# Designing a minibinder against a Streptomycetaceae homeodomain-like protein

The target is a homeodomain-like domain-containing protein from Streptomycetaceae.

Target sequence: MGDEEVQRVSDALEAVEQIADREERVRAKSRIMANQVQRNKVWSRERTELIRELWDNGNGLSYRQIADRLSIKLSTVQDAFRDYRGSGSHRPKATKPEET

Starting binder: MTDEELKKMTLKELLIEASDTMDENNRIADILEAAAAGGPGGVRLTPEEMAENWQALADTTTMFLRLLKAIAEKAS

The predicted pose of the binder on its target:
């Protein structure tokens, strides 16, 4: 399932290298880089959210268990909490049905 | 890193490398975005530093996509 989409990305990158016109090739590569930067920011945020959920404020998995489960370094798990202020965030969530 | 080296990596090693590469790509992108913002409090980069960071962005983007391909092949 996911490998089919990754193969298509790989094929597109190879096709971009085949573009004969130098300016067109640079523009295509720049577009790919910009799209991937945005995707990486989203994926990094989603990873951080999952790390925090698995930890569950100390009631869930240990940092080492999370690193092993997600196949990431322990330091990456630790970094997810570097700026974490806990559950008291003022950022609104859809958990209060009478806010309308 | 060569294609032969990628083929020898386990799925877990590939996932770790992809995670690290994604984080480096994000860091470089943040530096470039801060430099583009300008202003007296923004990040200032020399032309050489700008070129180095753009090259690093391209390199980490390419490596990340190569790692995703290797992951897909290993997991299939």
């Amino acid at each position: 399932m996911g490998d089919e989409e990754v193969q298509r990305v790989s094929d597109a990158l190879e096709a971009v290298e085949q573009i004969a016109d130098r300016e067109e090739r640079v523009r295509a590569k720049s577009r790919i880089m910009a799209n991937q930067v945005q995707r990486n920011k989203v994926w990094s945020r989603e990873r951080t959210e999952l790390i925090r959920e698995l930890w569950d404020n100390g009631n869930g998995l240990s940092y080492r268990q999370i690193a092993d489960r997600l196949s990431i370094k322990l330091s990456t798990v630790q970094d997810a909490f570097r700026d974490y202020r806990g559950s008291g965030s003022h950022r609104p969530k859809a958990t209060k049905p009478e806010e309308t | 890193m060569t294609d032969e080296e990628l083929k020898k990596m386990t799925l877990k090693e590939l996932l770790i490398e992809a995670s690290d590469t994604m984080d480096e790509n994000n860091r470089i992108a943040d530096i470039l975005e801060a430099a583009a913002a300008g202003g007296p409090g923004g990040v200032r980069l020399t032309p050489e530093e700008m070129a180095e960071n753009w090259q690093a962005l391209a390199d980490t983007t390419t490596m990340f996509l190569r790692l995703l391909k290797a992951i897909a092949e290993k997991a299939s």

All structures and binding effects here come from computation, not experiment.

## Helix 2 and the neighbouring face of helix 3

The first candidate is L15Y/A29W/A72K. On binder helix 2, Leu15 rests against target Ser71 and Ala29 against target Val37, while Ala72 on helix 3 grazes target Asp3 and Val6. It ranks about level with the start, which remains the incumbent. Trp29 adds contact with target Ala34, but binder Glu33 loses its salt bridge to target Lys41, so gains and losses may cancel.

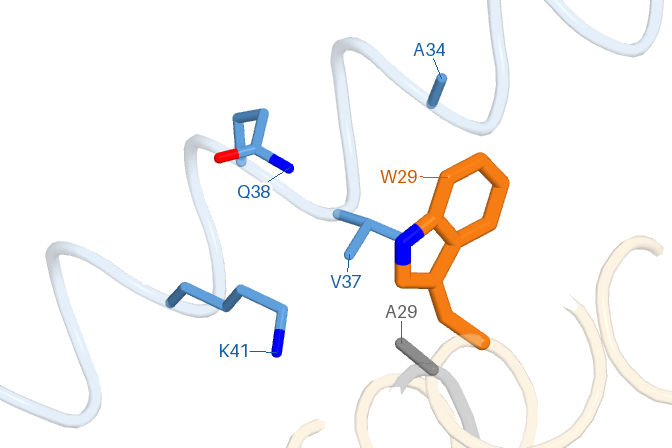
A29W near target Ala34, Val37, Gln38 and Lys41, with the old side chain gray, the new one orange and target residues blue. In every panel, a dashed line is a polar contact in that particular model; the text follows the consensus of the predictions, so the two can differ.

I16L/N25Y/D30Q lies entirely on helix 2. Ile16 nestles against target Ser71, Ile72 and Lys73, with a backbone-to-backbone hydrogen bond to Ser71; Asn25 hydrogen-bonds to target Asn40, and Asp30 brushes target Lys41. The candidate ranks far lower. It cannot be placed reliably on the target, and no single substitution can be blamed.

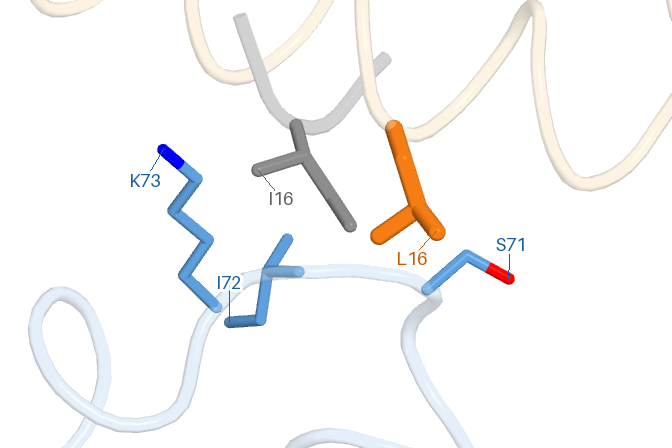
I16L beside target Ser71, Ile72 and Lys73.

A58V enlarges a helix 3 alanine that touches target Met33. Predicted binding is essentially unchanged. Valine keeps that contact while binder Trp54 loses its own with Met33, suggesting that the bulk merely rearranges the packing.

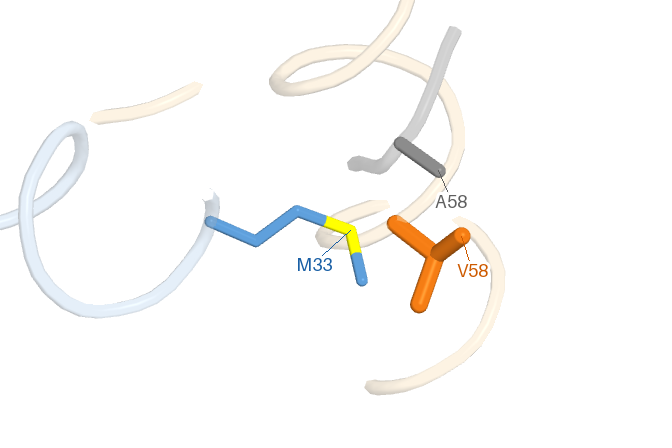
A58V beside target Met33.

E33W replaces the helix 2 glutamate paired with target Lys41. The result is expected to be a weaker binder, and its placement is uncertain. The lost charge may matter, but the first candidate shed this bridge without a net cost, so the bulky ring may contribute.

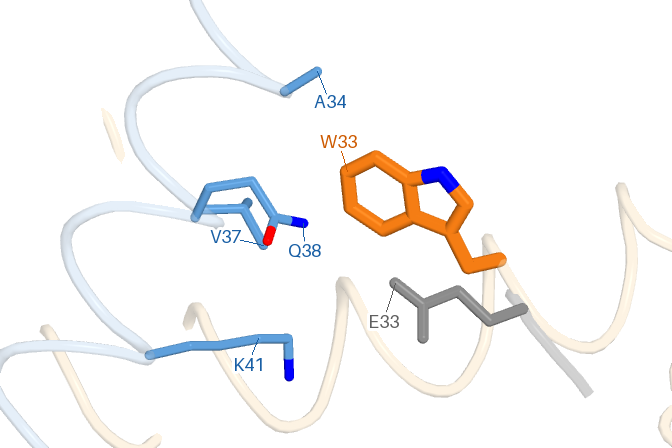
E33W near target Ala34, Val37, Gln38 and Lys41.

## Helix 3 and the binder's tail

S76R alters the binder's C-terminal serine, which has no lasting contact with the target. The ranking hardly moves. Arginine finds no partner either, which probably explains the indifference.

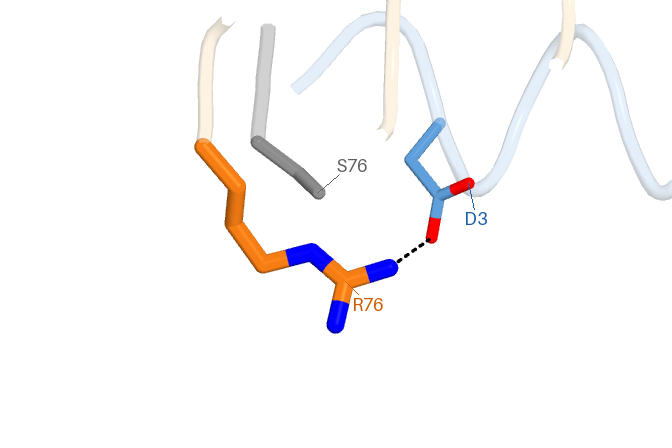
S76R with target Asp3.

W54L/T61W/K69Y runs along helix 3, where Trp54 meets target Met33, Thr61 meets target Met33 and Gln36, and Lys69 skims target Val6, Gln7 and Ser10. The set is predicted to destabilize the complex greatly, and no dependable arrangement emerges. Tryptophan may be too large for the space at position 61, though that change is not isolated.

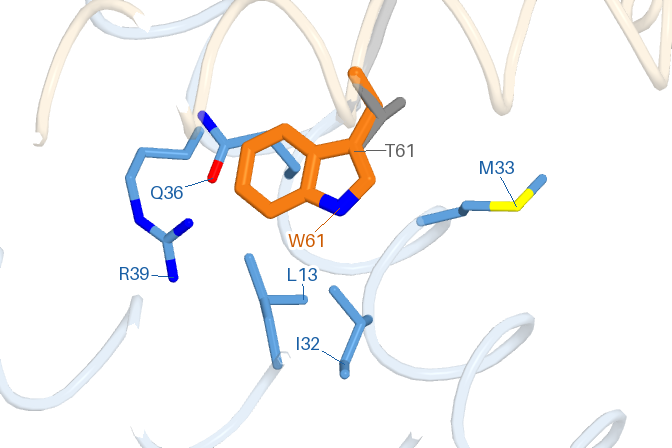
T61W, overlaid on the earlier design's pose, with target Leu13, Ile32, Met33, Gln36 and Arg39.

## Around target Ser71 and Asn40

In L15R/G41S/M63L, only Leu15 has a regular target partner, Ser71; Gly41 sits in a binder loop and Met63 on helix 3. This candidate ranks higher and becomes the incumbent. Arg15 still leans on Ser71, while Ser41 and Leu63 stay unengaged, so the contacts do not explain the gain.

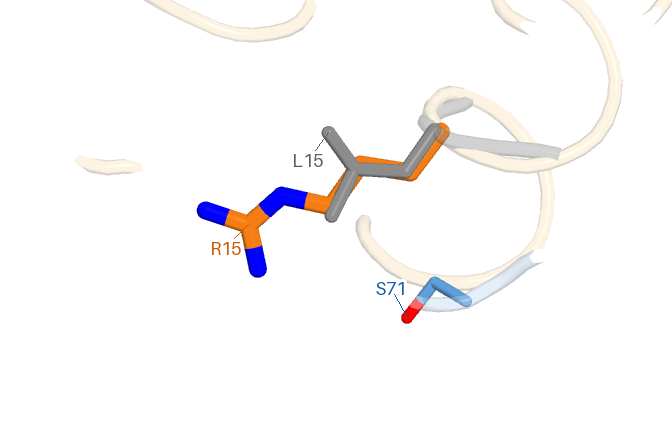
L15R beside target Ser71.

I16R/A72Q/S76T changes the isoleucine lying along target Ser71 to Lys73, an alanine now touching target Asp3, and the free tail. A much weaker binder is expected, with no trustworthy placement. Putting arginine near the positive target Lys73 is a plausible cause.

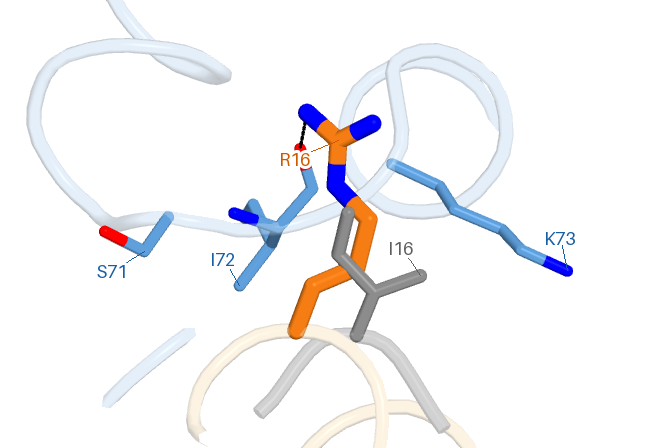
I16R beside target Ser71, Ile72 and Lys73.

N25T/F64T/S76M replaces Asn25, the hydrogen-bond partner of target Asn40, along with Phe64, which lies against target Trp43 from helix 3, and the tail serine. It ranks far below the incumbent, and its contacts cannot be assigned. Threonine may be too short to reproduce either the amide's hydrogen bond or the ring's packing.

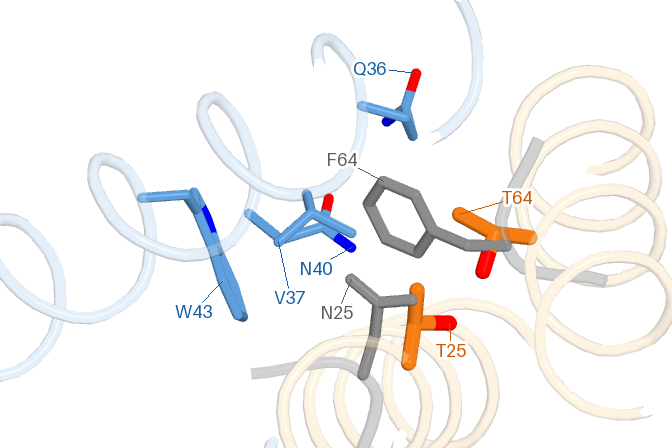
N25T/F64T with target Gln36, Val37, Asn40 and Trp43.

N25R/L57P/L68V changes the same asparagine and the helix 3 leucines that contact target Val37 and Val6, respectively. It is predicted to destabilize the complex severely, leaving the binding mode unresolved. Proline lacks the backbone NH a helix needs, making it a likely contributor.

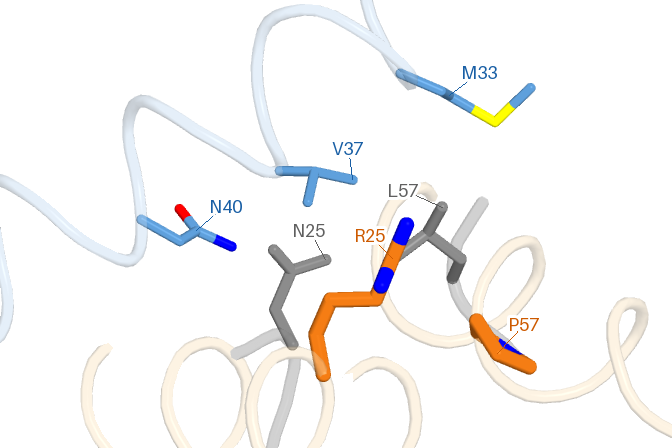
N25R/L57P with target Met33, Val37 and Asn40.

## The target's N-terminal helix and the Ser71 patch

K12R/E33K/L65V involves the helix 2 salt bridges from Lys12 to target Asp68 and from Glu33 to target Lys41, plus helix 3's Leu65, which touches target Val9 and Leu13. The candidate ranks lower. Arg12 preserves its bridge, Lys33 has no partner, and Val65 trades target Leu13 for Ser10. Either the reversed charge near Lys41 or valine's shorter reach could be responsible.

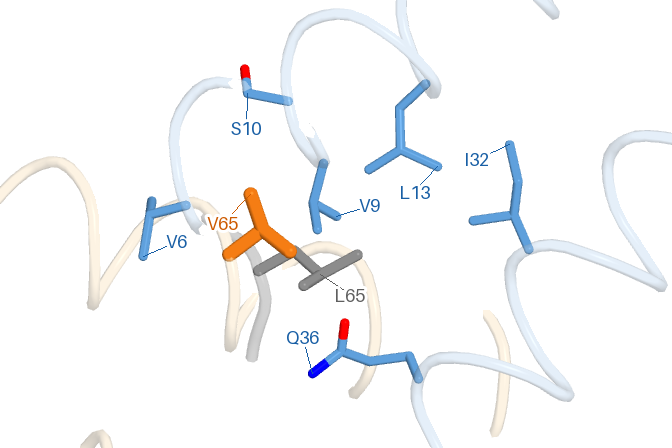
L65V with target Val6, Val9, Ser10, Leu13, Ile32 and Gln36.

I16N alone puts a polar amide where isoleucine covers target Ser71, Ile72 and Lys73. It is expected to be a far weaker binder, and the complex is no longer well defined. The isoleucine side chain thus matters in itself, perhaps because its nonpolar packing holds the backbone hydrogen bond in place.

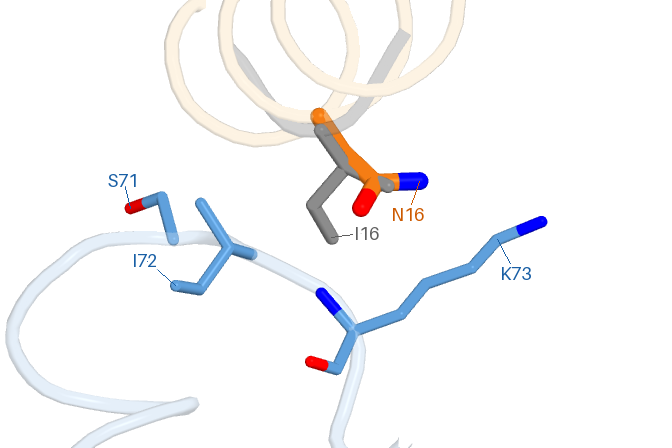
I16N beside target Ser71, Ile72 and Lys73.

F64Y/L65I/K69R makes conservative changes to Phe64, against target Trp43, Leu65, against target Val9 and Leu13, and Lys69, just reaching target Val6 and Gln7. It ranks much lower, without a credible bound structure. This face may fit too closely for an added hydroxyl or a shifted branch, but the effects cannot be separated.

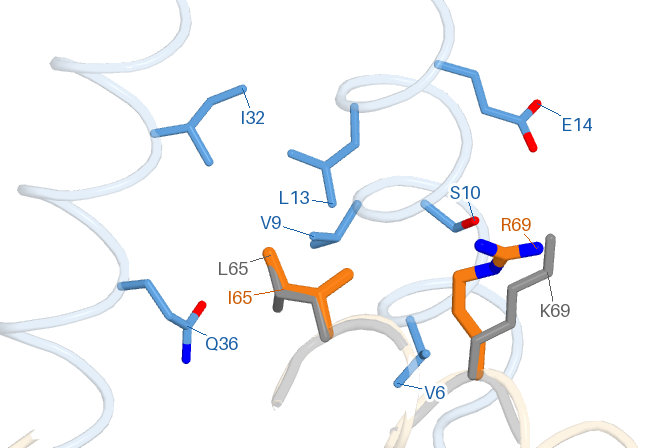
L65I/K69R, overlaid on the earlier design's pose, with target Val6, Val9, Ser10, Leu13, Glu14, Ile32 and Gln36.

R15L/N25Q/F64I alters the residues facing target Ser71, Asn40 and Trp43, respectively. The combination is predicted to destabilize the complex sharply, and its geometry is uncertain. Since the starting design docks with Leu15, suspicion falls mainly on the longer amide at 25 and the missing ring at 64.

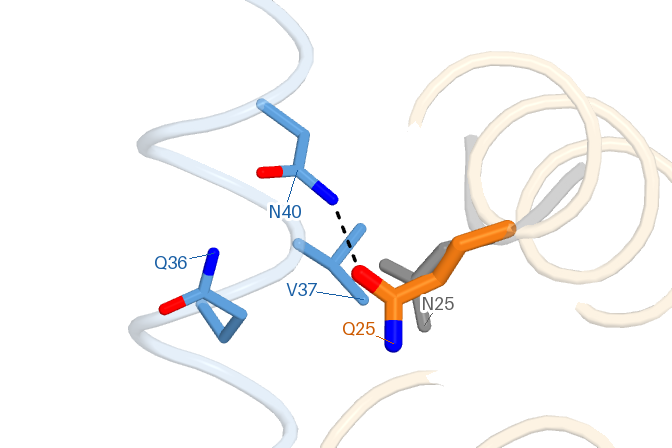
N25Q with target Gln36, Val37 and Asn40.

I16M/V43A/L57M puts methionine in place of Ile16, on the target's Ser71 patch, and Leu57, on target Val37, and trims a loop valine with no target partner. Expected binding is far weaker, with no settled orientation. Flexible methionine may reproduce the shape of the branched residues poorly.

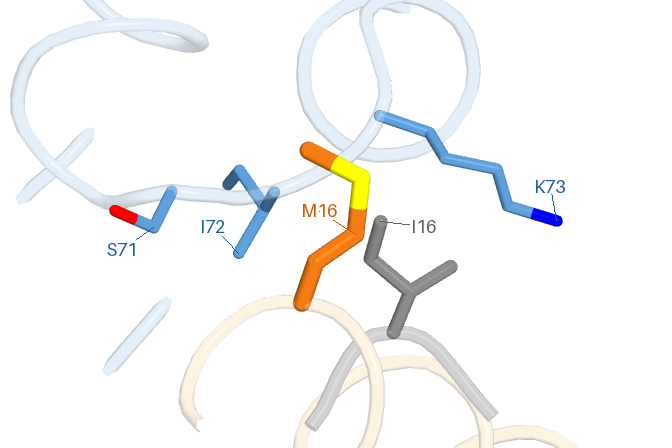
I16M beside target Ser71, Ile72 and Lys73.

## The interface rim and the packing beside it

K8A/P40K/T62D changes binder residues on helix 1, a loop and helix 3, none in steady contact with the target. It is predicted to stabilize the complex and takes over as incumbent. Asp62 only grazes target Met33, and Ala8 and Lys40 remain unengaged, so the contacts offer no clear reason.

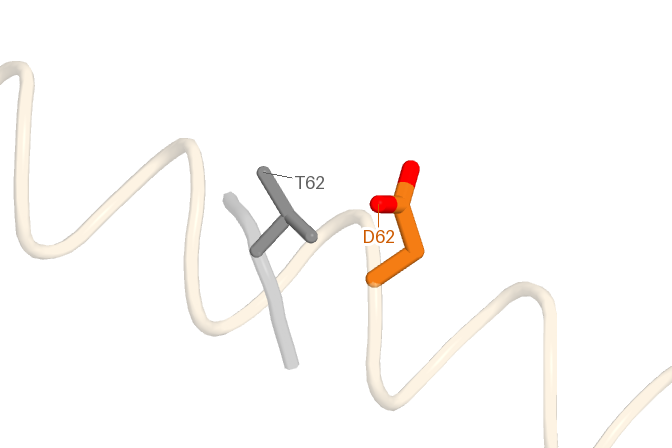
T62D, with no target residue near enough to draw.

E24R reverses the charge of a helix 2 glutamate that has no target partner. It ranks far higher and is carried forward. Arg24 makes no steady contact itself, but salt bridges appear from binder Arg15 to target Asp3 and from binder Asp62 to target Lys29. Binder Leu65 also reaches target Ile32, while binder Thr61 and Ala72 release target Gln36 and Val6. The effect seems indirect, perhaps an altered charge balance that lets earlier substitutions engage.

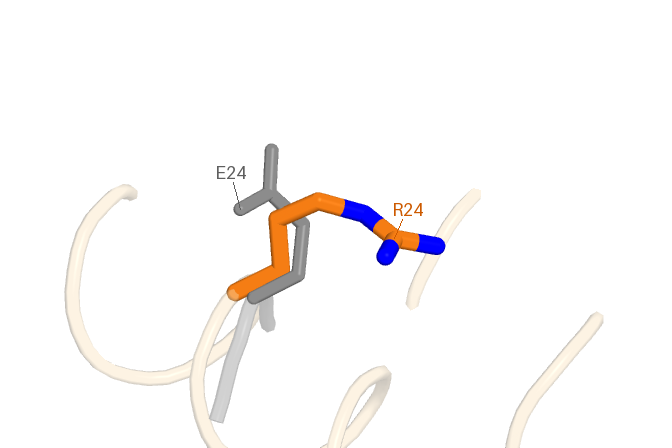
E24R, with no target residue close enough to show.

N26L/D62S/L65R replaces Asn26 on helix 2, hydrogen-bonded to target Asn40 and Lys41; Asp62, paired with target Lys29; and Leu65, set among target Leu13, Ile32, Met33 and Gln36. A weaker binder is expected. Leu26 keeps the packing without the hydrogen bonds, Ser62 loses the bridge, and Arg65 hydrogen-bonds to Gln36 but approaches target Arg39. Lost polar pairings and charge repulsion probably outweigh the contacts regained elsewhere.

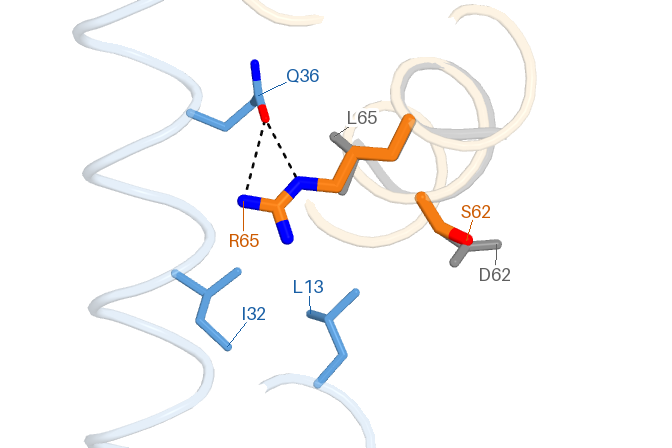
D62S/L65R with target Leu13, Ile32 and Gln36, the old binder overlaid on the new pose.

I16V removes a carbon from the isoleucine that spans target Ser71, Ile72 and Lys73. It ranks about the same, so the incumbent stays. Valine loses Ile72 but retains the other contacts, including the backbone hydrogen bond. Unlike leucine, methionine, arginine and asparagine, it shares isoleucine's branch at the beta carbon, which may be the shape this site requires.

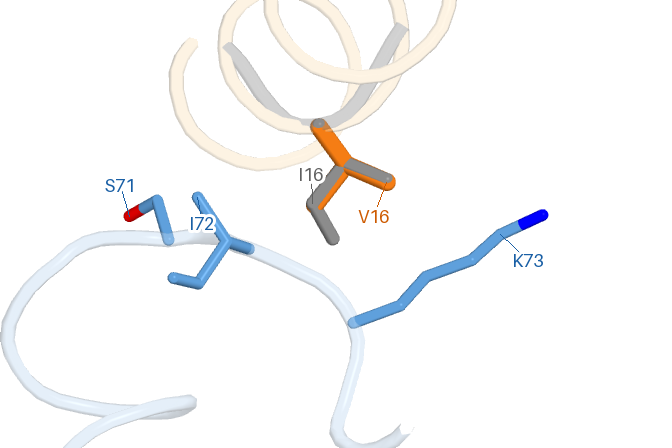
I16V beside target Ser71, Ile72 and Lys73.

## The whole interface

The best design is the E24R candidate, which carries K8A/L15R/E24R/P40K/G41S/T62D/M63L. It ranks far above the start and has a confidently predicted interface.

Final binder: MTDEELKAMTLKELRIEASDTMDRNNRIADILEAAAAGGKSGVRLTPEEMAENWQALADTTDLFLRLLKAIAEKAS

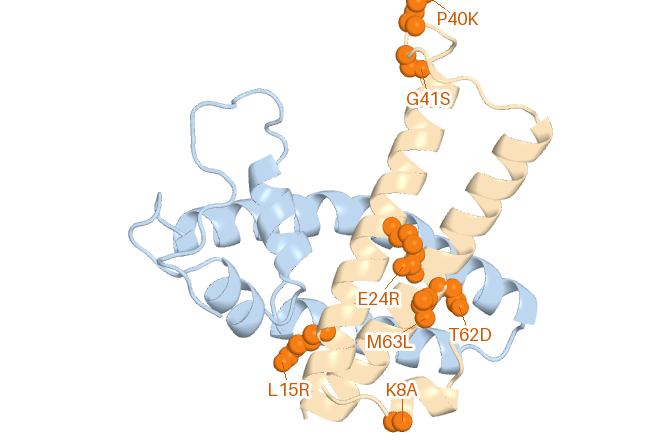
The final complex, with the target pale blue, the binder pale orange and side chains that differ from the start as orange spheres.

The predictions favor a beta-branched nonpolar residue, isoleucine or valine, at binder position 16 against target Ser71 to Lys73. They also favor keeping helix 3's Leu57, Thr61, Phe64, Leu65 and Leu68 against the target surface that includes Val6, Leu13, Met33, Val37 and Trp43, and the short amides of Asn25 and Asn26 at target Asn40, although this evidence comes from combined substitutions.

Around that packing, the favored design matches charges: binder Lys12 and Arg15 meet target Asp68 and Asp3, while binder Asp20, Asp23, Asp30 and Asp62 meet target Lys73, Arg47, Lys41 and Lys29. Arginine at binder position 24 gives the clearest predicted gain despite lacking a direct partner.

The predictions argue against asparagine at binder position 16 and tryptophan at 33. More tentatively, they disfavor proline within helix 3, great bulk at 61, any of the tested replacements for Phe64, and positive charge at 65 near target Arg39.